# Shaping a minibinder against an ASCH domain-containing protein

The target, an ASCH domain-containing protein from unclassified Methanocorpusculaceae (possibly just one domain of it): MSKIILPFSQQMQAAIKDGRKCCTSRTHKKGEAGDIFSIDGQLFRITHIIEMYADSVAKELYGAEGFNSPAGFIGWWTANKGKFDPVQVLQVHFFAAVLPVQSVGFVSAAKV

The starting design, an 83-residue minibinder: EVHVFKVDENVVLILKIDKDKKTIIIVVLQNSNGKWQPLNLEPKEYSVKEAIKYLKDLKKEMGKSNPKLAKVVDKMIRILRKL

This is the structural model for those sequences.
Amino acid sequence: MSKIILPFSQQMQAAIKDGRKCCTSRTHKKGEAGDIFSIDGQLFRITHIIEMYADSVAKELYGAEGFNSPAGFIGWWTANKGKFDPVQVLQVHFFAAVLPVQSVGFVSAAKV
Amino acid sequence: EVHVFKVDENVVLILKIDKDKKTIIIVVLQNSNGKWQPLNLEPKEYSVKEAIKYLKDLKKEMGKSNPKLAKVVDKMIRILRKL
């Protein structure tokens, strides 16, 4: 477990702080599962890093990426990263806020 | 090998299979009140048998209220049984 720097635009930082975004897709791994990053003093832990085709991210994970549609994700990708290649393998970093108590609807991994 | 299933607007299930190690990673993403988060906060590698048990438990917990989730879980179990 390490503290890392994981850069985001101001728009993406807001989405993460509001809980609207819980993953980020990058062309290279930016850390490892268990690593911690911060946004304005709030801490987040990477829970998993999973390799996926960009098309799978756009079709299945656009919401978790903070977008309202696959087209929104693809448009953003094209504008900020260049060409959208649906078979490009991306490193999808899933993350959650680091809190004293991390409890959600389904029984947490700590109970299982 | 990675399978990604958008169950509905609020649930995504991800199944990662390492055939060489015969280990399984499962990620469950849920949106509650506009907020996305993974339900499994610690990375955990399962054996095939452990992964099937986890999926059966998930179906018991969430499948009555979400029939689409129950169907996707059954499909994921079928994929695992072919290993």
């Amino acid at each position: 477990m390490s503290k890392i720097i994981l850069p985001f635009s101001q728009q993406m930082q807001a989405a993460i702080k509001d809980g609207r975004k819980c993953c980020t897709s990058r062309t290279h791994k930016k850390g490892e599962a268990g690593d911690i990053f911060s946004i304005d003093g709030q801490l987040f832990r990477i829970t998993h890093i999973i390799e996926m085709y960009a098309d799978s991210v756009a079709k299945e994970l656009y919401g978790a990426e903070g977008f309202n549609s696959p087209a929104g994700f693809i448009g953003w990708w094209t504008a900020n990263k260049g060409k959208f290649d649906p078979v490009q393998v991306l490193q999808v970093h899933f993350f959650a806020a680091v809190l004293p108590v991390q409890s959600v609807g389904f029984v947490s991994a700590a109970k299982v | 090998e990675v399978h990604v299933f958008k169950v509905d607007e609020n649930v995504v299930l991800i199944l990662k299979i390492d055939k060489d190690k015969k280990t399984i990673i499962i990620v469950v993403l849920q949106n509650s009140n506009g907020k996305w988060q993974p339900l499994n906060l610690e990375p955990k590698e399962y054996s095939v048998k452990e992964a099937i048990k986890y999926l059966k438990d998930l179906k018991k917990e969430m499948g009555k209220s979400n029939p689409k989730l129950a169907k996707v879980v059954d499909k994921m179990i079928r994929i695992l049984r072919k290993l």

The site spans target strands carrying T47, H48, I50, M52 and F94 to A96, a helical stretch from E60 to A64, and a loop around G19 and C22. The binder meets it with four strands and the loop that follows them, while its helix rests against target F106.

The structures and effects described here come from a structural model, so they are likely but have not been verified by experiment. Each trial makes two mutations in the current lead, the best binder so far, and is compared with it.

## The fourth strand, its loop and the neighbouring sheet

Trial 1: what happens when the starting design's loop takes L41F and E42A?

Prediction: weaker binding. Binder L41 and E42 only graze the target around T47. The new phenylalanine leans on target V107, near the end of the chain, and the alanine finds no lasting partner. The added hydrophobic contact apparently does not offset the cost of the pair.

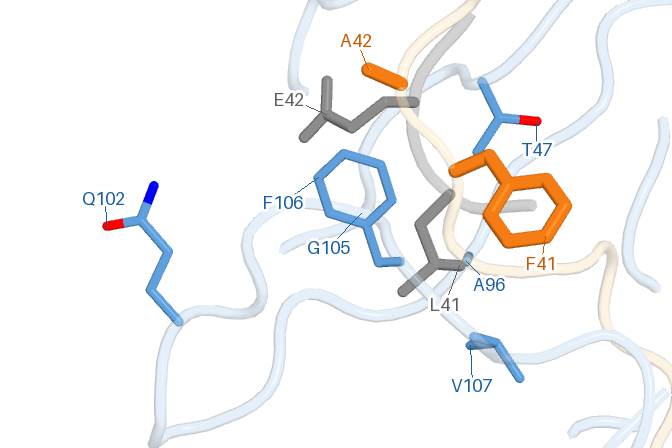
L41F and E42A near target T47, A96 and V107, with old side chains in gray, new ones in orange and target residues in blue. Dashes in these pictures mark polar contacts in a single prediction; the description keeps to bonds found in a majority of the models.

Trial 2: how does the binder respond to V27T and K35P?

Prediction: it is expected to bind far more weakly. Binder V27, on the third strand, normally sits against target H48, I50 and F94, while binder K35, on the fourth, hydrogen-bonds to the backbone of target D18. The variant cannot be placed reliably. Threonine may be too polar for that patch, and proline, which lacks a backbone NH, may distort the strand.

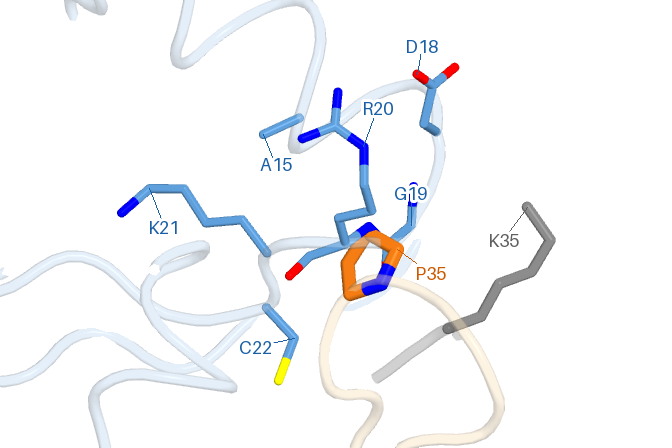
K35P near target D18, G19 and R20, with the variant laid onto the earlier pose.

Trial 3: what about K16I on the second strand, with K35Y?

Prediction: much weaker binding. In the current lead, binder K16 lies against target I50 and binder K35 against target G19. Isoleucine looks like a reasonable partner for another isoleucine, but the variant's position is too uncertain for contacts to explain the loss.

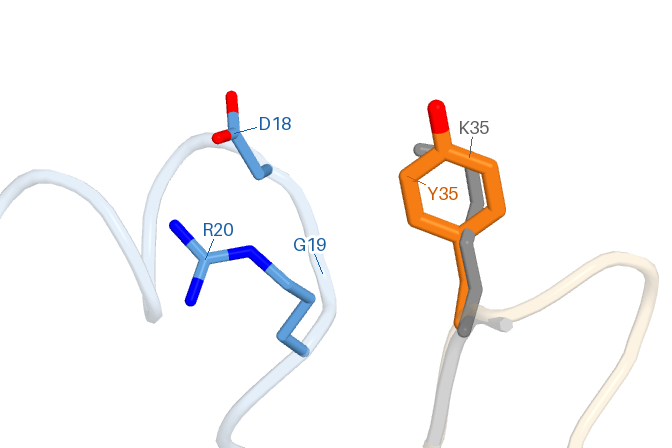
K35Y beside target D18, G19 and R20.

Trial 4: what do N40Y and L41S do in the loop?

Prediction: the pair is expected to weaken binding sharply. Like the asparagine before it, the tyrosine only skims target T47. The serine gains a backbone hydrogen bond to target R45, and binder K16 forms a salt bridge with target E51. However, binder E9 and V12 let go of target Y62 and L61 respectively, so a looser hold on the target helix may outweigh the gains.

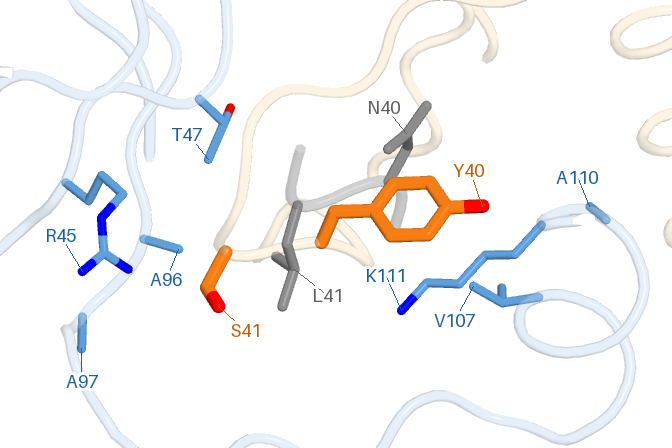
N40Y and L41S near target R45, T47, A96 and A110.

Trial 5: where do K35S and the loop mutation P43A leave the design?

Prediction: it is modelled to bind more weakly. The short serine loses lysine's hydrogen bond to target D18, and the alanine only brushes target A33, where proline sits snugly. Binder E42 gains a backbone hydrogen bond to target H48, which seems insufficient compensation.

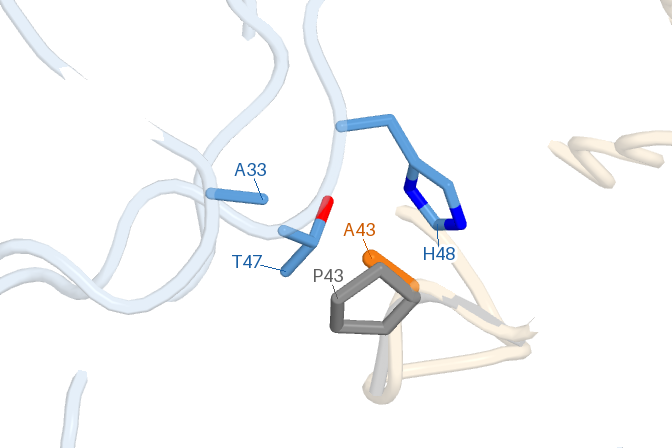
P43A beside target A33, T47 and H48.

## Across the face of the sheet

Trial 6: what follows from V4A on the first strand, with K35R?

Prediction: the variant is expected to bind more tightly, and it becomes the current lead. Alanine keeps valine's contact with target E60 but gives up target M52. Arginine, like lysine, touches target G19 and hydrogen-bonds to the backbone of target D18, a job that suits its guanidinium group. Other contacts disappear, including the bond from binder E9 to target Y62, so the contacts do not explain the gain. Neither mutation can take the credit alone.

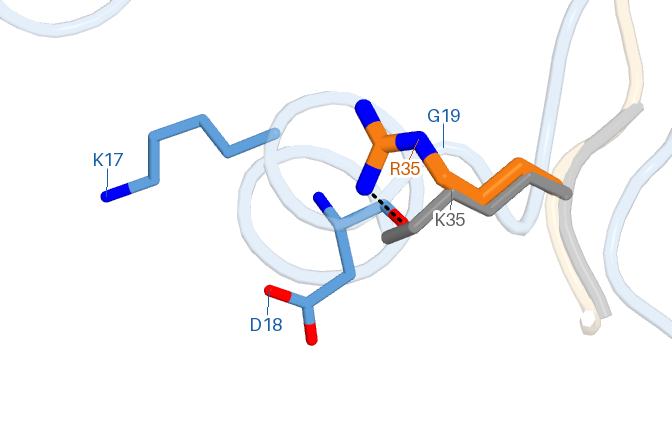
K35R beside target K17, D18 and G19.

Trial 7: with V4A and K35R carried forward, how do V27W and W36L fare?

Prediction: far weaker binding. Binder W36 normally pairs its backbone with target G19, covers target C22, G63 and A64, and hydrogen-bonds to the G63 backbone. No dependable arrangement emerges for the variant. Leucine may cover less of that surface, while tryptophan may be too bulky for valine's place against target H48, I50 and F94.

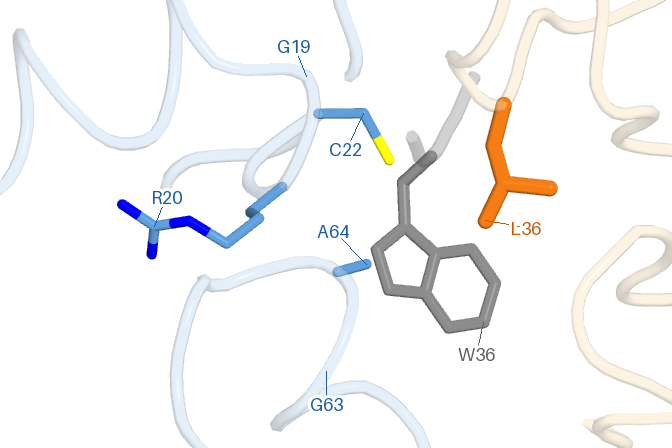
W36L near target G19, C22, G63 and A64.

Trial 8: what is the effect of K16M with L29Y on the third strand?

Prediction: modelled binding becomes much weaker. Methionine keeps lysine's contact with target I50. Tyrosine retains leucine's contacts with target C22 and F94 and adds hydrogen bonds to target T47 and the F95 backbone. But the binder shifts, pulling its V27 off target I50 and its P38 off target C22 and F95. Satisfying the hydroxyl may come at the expense of nearby packing.

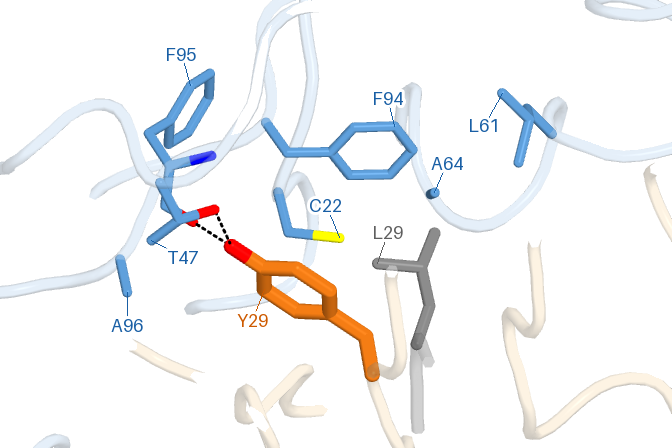
L29Y among target C22, T47, F94 and F95.

## Around the target's T47 and H48

Trial 9: how do the loop mutations N40L and P43S compare with the current lead?

Prediction: tighter binding, making this the new current lead. Leucine, like asparagine, makes only glancing contact with target T47 and H48. Serine trades proline's contact with target A33 for one with target H48, and pairs its backbone with target T47. Binder E42 also gains a backbone hydrogen bond to target H48. Replacing proline frees a backbone NH and plausibly lets the loop align with the target strand, although N40L may contribute too.

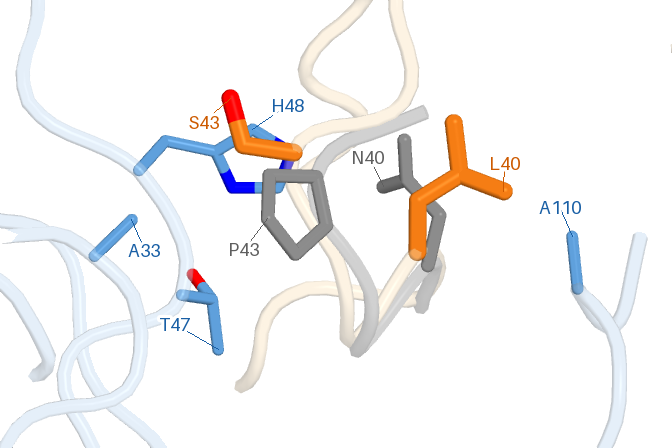
N40L and P43S near target A33, T47 and H48.

Trial 10: with N40L and P43S also in place, what do I26E and L39D bring?

Prediction: the design is expected to bind much more weakly. Glutamate loses isoleucine's faint contact with target H48, while aspartate edges up to target T47, H48 and A96 from a previously unengaged position. Binder P38 leaves target C22 and F95, and binder E42 loses its backbone bond. The original hydrophobic residues may support the binder's own shape in a way that charges cannot.

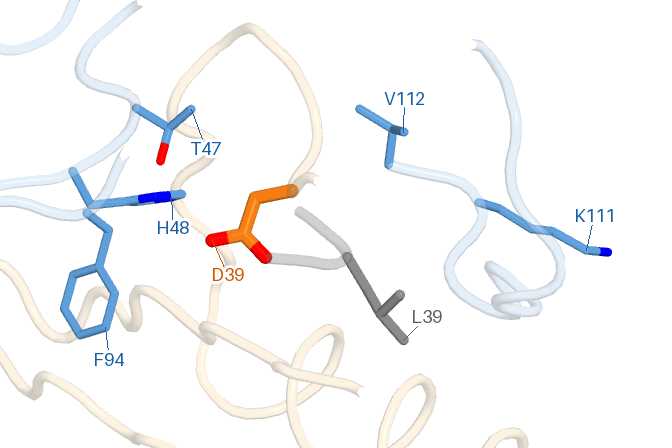
L39D near target T47, H48 and F94.

Trial 11: what if I14E on the second strand accompanies S43Y?

Prediction: a steep drop in binding strength. In the current lead, binder I14 nestles against target L61 and F94, and binder S43 pairs with target T47. The variant has no trustworthy placement. Burying a carboxylate against oily residues is a likely cost, and tyrosine may also crowd the loop.

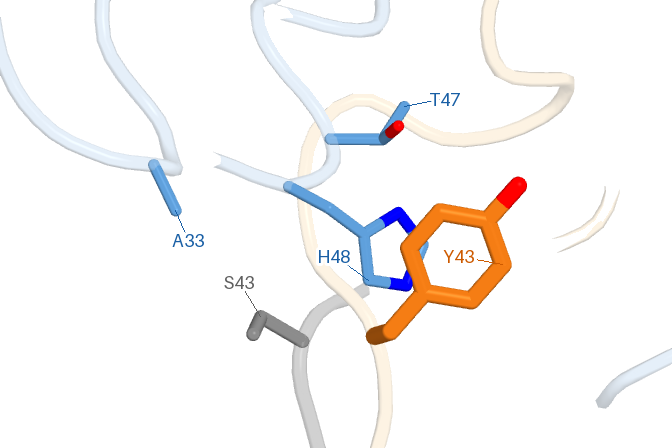
S43Y near target A33, T47 and H48, with the variant superimposed on the earlier pose.

## The first strand and the loop across the sheet

Trial 12: how do A4R and the fourth-strand mutation P38S play out?

Prediction: far weaker binding. Where alanine meets only target E60, arginine reaches target M52, hydrogen-bonds to target S56 and forms a salt bridge with E60. Serine, though, gives up proline's fit against target C22, F95 and A96. The binder shifts, and its K6 and E42 lose their backbone bonds to the target. Together these losses seem to outweigh arginine's new contacts.

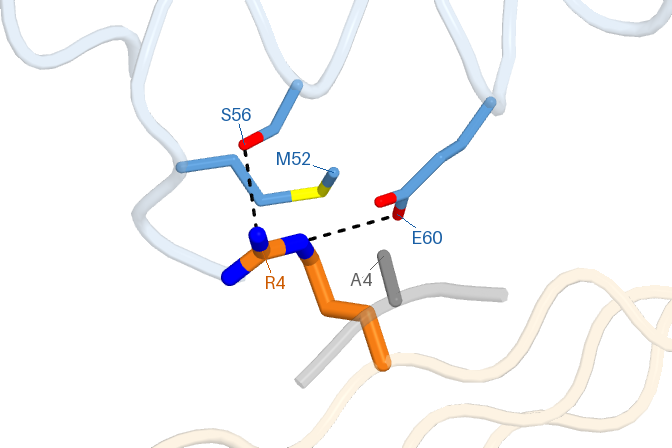
A4R beside target M52, S56 and E60.

Trial 13: what changes with L41V and E42K?

Prediction: this variant is modelled to bind far more weakly. Valine loses leucine's light contact with target R45, T47 and A96. Lysine rests on target H48 but lacks the backbone bond seen with glutamate. Binder V27 also parts from target I50, and binder P38 from target C22 and F95, suggesting that loop changes can unsettle the sheet's packing.

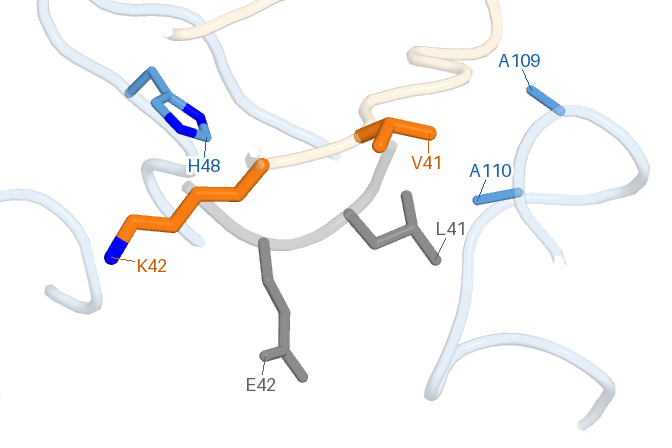
L41V and E42K near target H48, A109 and A110, with the old binder laid onto the new pose.

Trial 14: what comes of pairing A4K with L40I?

Prediction: weaker binding. Lysine contacts target M52 and S56 instead of E60, and isoleucine engages target H48 more fully than leucine does. Binder S43 gains a hydrogen bond to target R45, but it and binder E42 lose their backbone bonds to target T47 and H48. That broken pairing is a plausible cause.

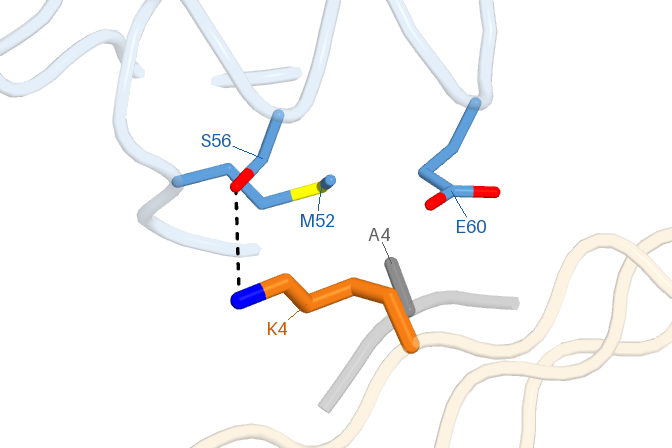
A4K near target M52, S56 and E60.

Trial 15: how does the design take two tyrosines, I26Y and E42Y?

Prediction: it is expected to bind much more weakly. Both original residues lie by target H48, isoleucine grazing it and glutamate making a backbone hydrogen bond. The rings might disturb the loop, but with the variant's placement unresolved, contacts offer no explanation.

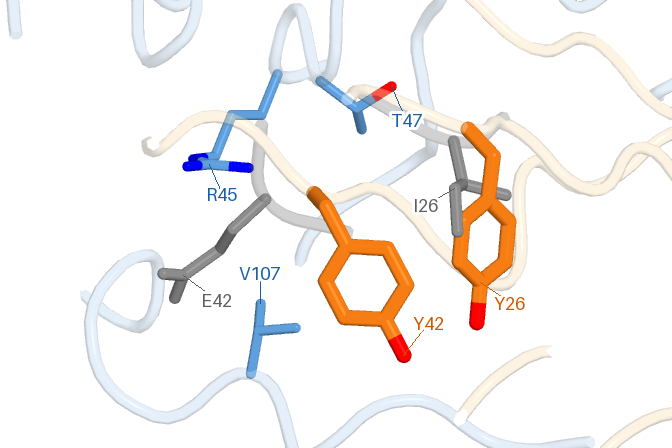
I26Y and E42Y near target R45, T47 and V107, with the variant overlaid on the earlier pose.

## Around the target's G19 and C22

Trial 16: what happens with W36M and E9D, in the loop after the first strand?

Prediction: binding is about unchanged, and the current lead stays. Aspartate drops glutamate's marginal contact with target Y62. Methionine loses tryptophan's contacts with target G63 and A64 but still touches target C22 and pairs with the backbone of target G19. Binder R35 gains hydrogen bonds to the backbone of target I16 and K17, which may compensate for the missing ring.

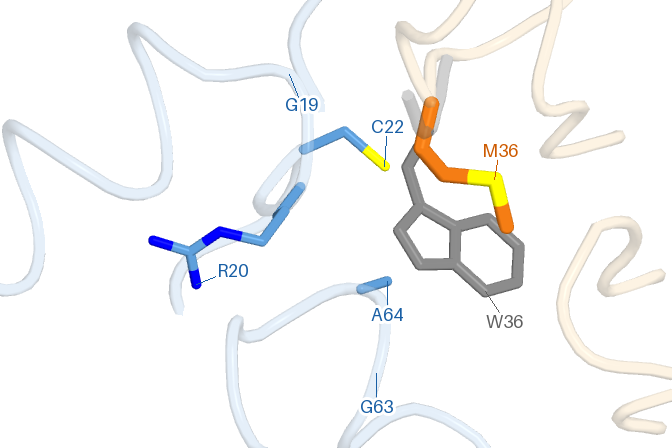
W36M among target G19, C22, G63 and A64.

Trial 17: where do R35H and S43L take the design?

Prediction: much weaker binding. Histidine keeps the hydrogen bond to target D18 but loses arginine's contact with target G19. Leucine settles on target A33, as the original proline does, and the loop's backbone bonds to target T47 and H48 vanish. This again suggests that the pairing matters, though histidine may share the blame.

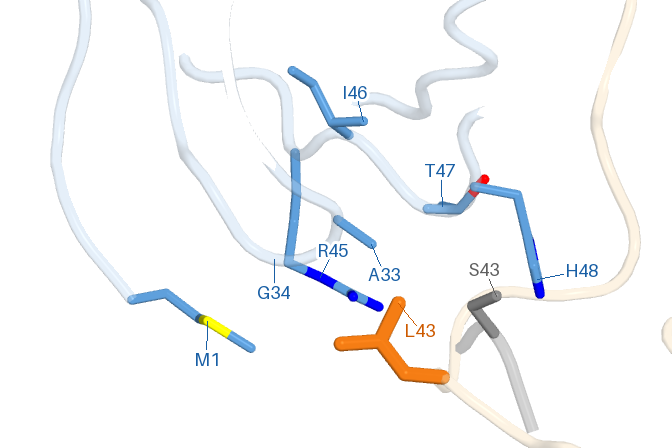
S43L near target A33, T47 and H48.

Trial 18: what do the aromatic mutations L29F and L41W do?

Prediction: the variant is expected to bind about as tightly, so neither is kept. Phenylalanine adds target F95 to leucine's contacts, and tryptophan lies against target R45, T47 and A96, which binder L41 only brushes. Meanwhile, binder K6 loses its packing against target E60 and Y62, and binder P38 leaves target C22. Gains and losses appear to cancel.

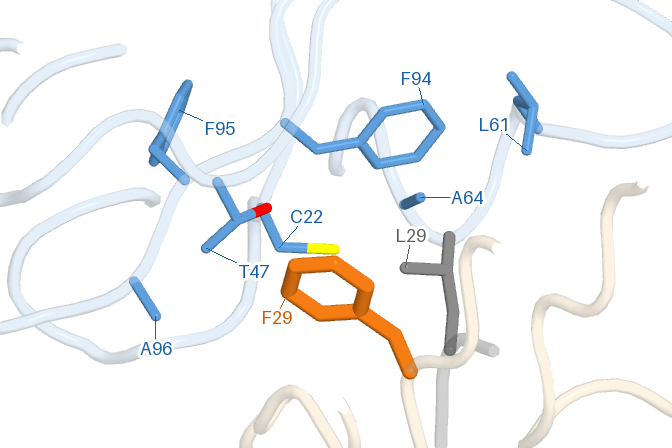
L29F among target C22, F94 and F95.

## The whole interface

The best design comes from trial 9. It carries V4A, K35R, N40L and P43S, has a confidently modelled interface, and is predicted to bind far more tightly than the starting design.

Its sequence: EVHAFKVDENVVLILKIDKDKKTIIIVVLQNSNGRWQPLLLESKEYSVKEAIKYLKDLKKEMGKSNPKLAKVVDKMIRILRKL

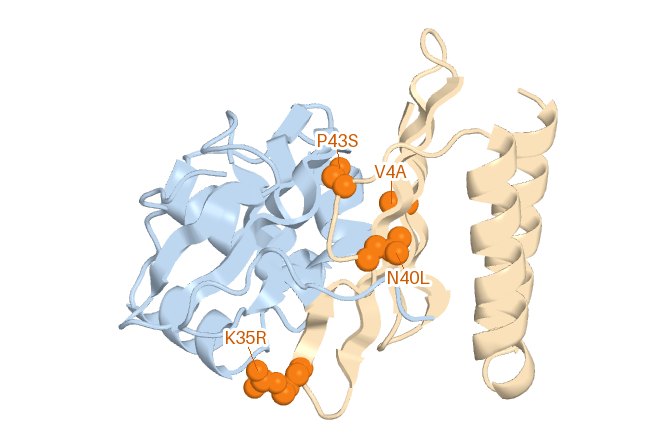
The final complex, with the target in pale blue, the binder in pale orange and the side chains of V4A, K35R, N40L and P43S as orange spheres.

What does this target want from a binder? Because the mutations come in pairs, lessons about single positions are inferences. The predictions favor a hydrophobic centre, with binder V12, I14, V27 and L29 covering target I50, L61 and F94, and binder P38 against target C22, F95 and A96. Phenylalanine appears tolerable at binder position 29.

Around that centre, they favor hydrogen bonds involving the backbone: binder K6 to target E60, binder R35 and W36 to target D18 and G19, and binder E42 and S43 to target H48 and T47. On the binder, that points to a long, positive side chain at 35, tryptophan or methionine at 36, and a small serine at 43, with alanine sufficient at 4.

The predictions argue against charges at binder positions 14, 26 and 39, long basic residues at 4, a polar or bulky replacement at 27, and large side chains at 43. Above all, they disfavor gaining side-chain contacts at the cost of the central packing or the backbone pairing.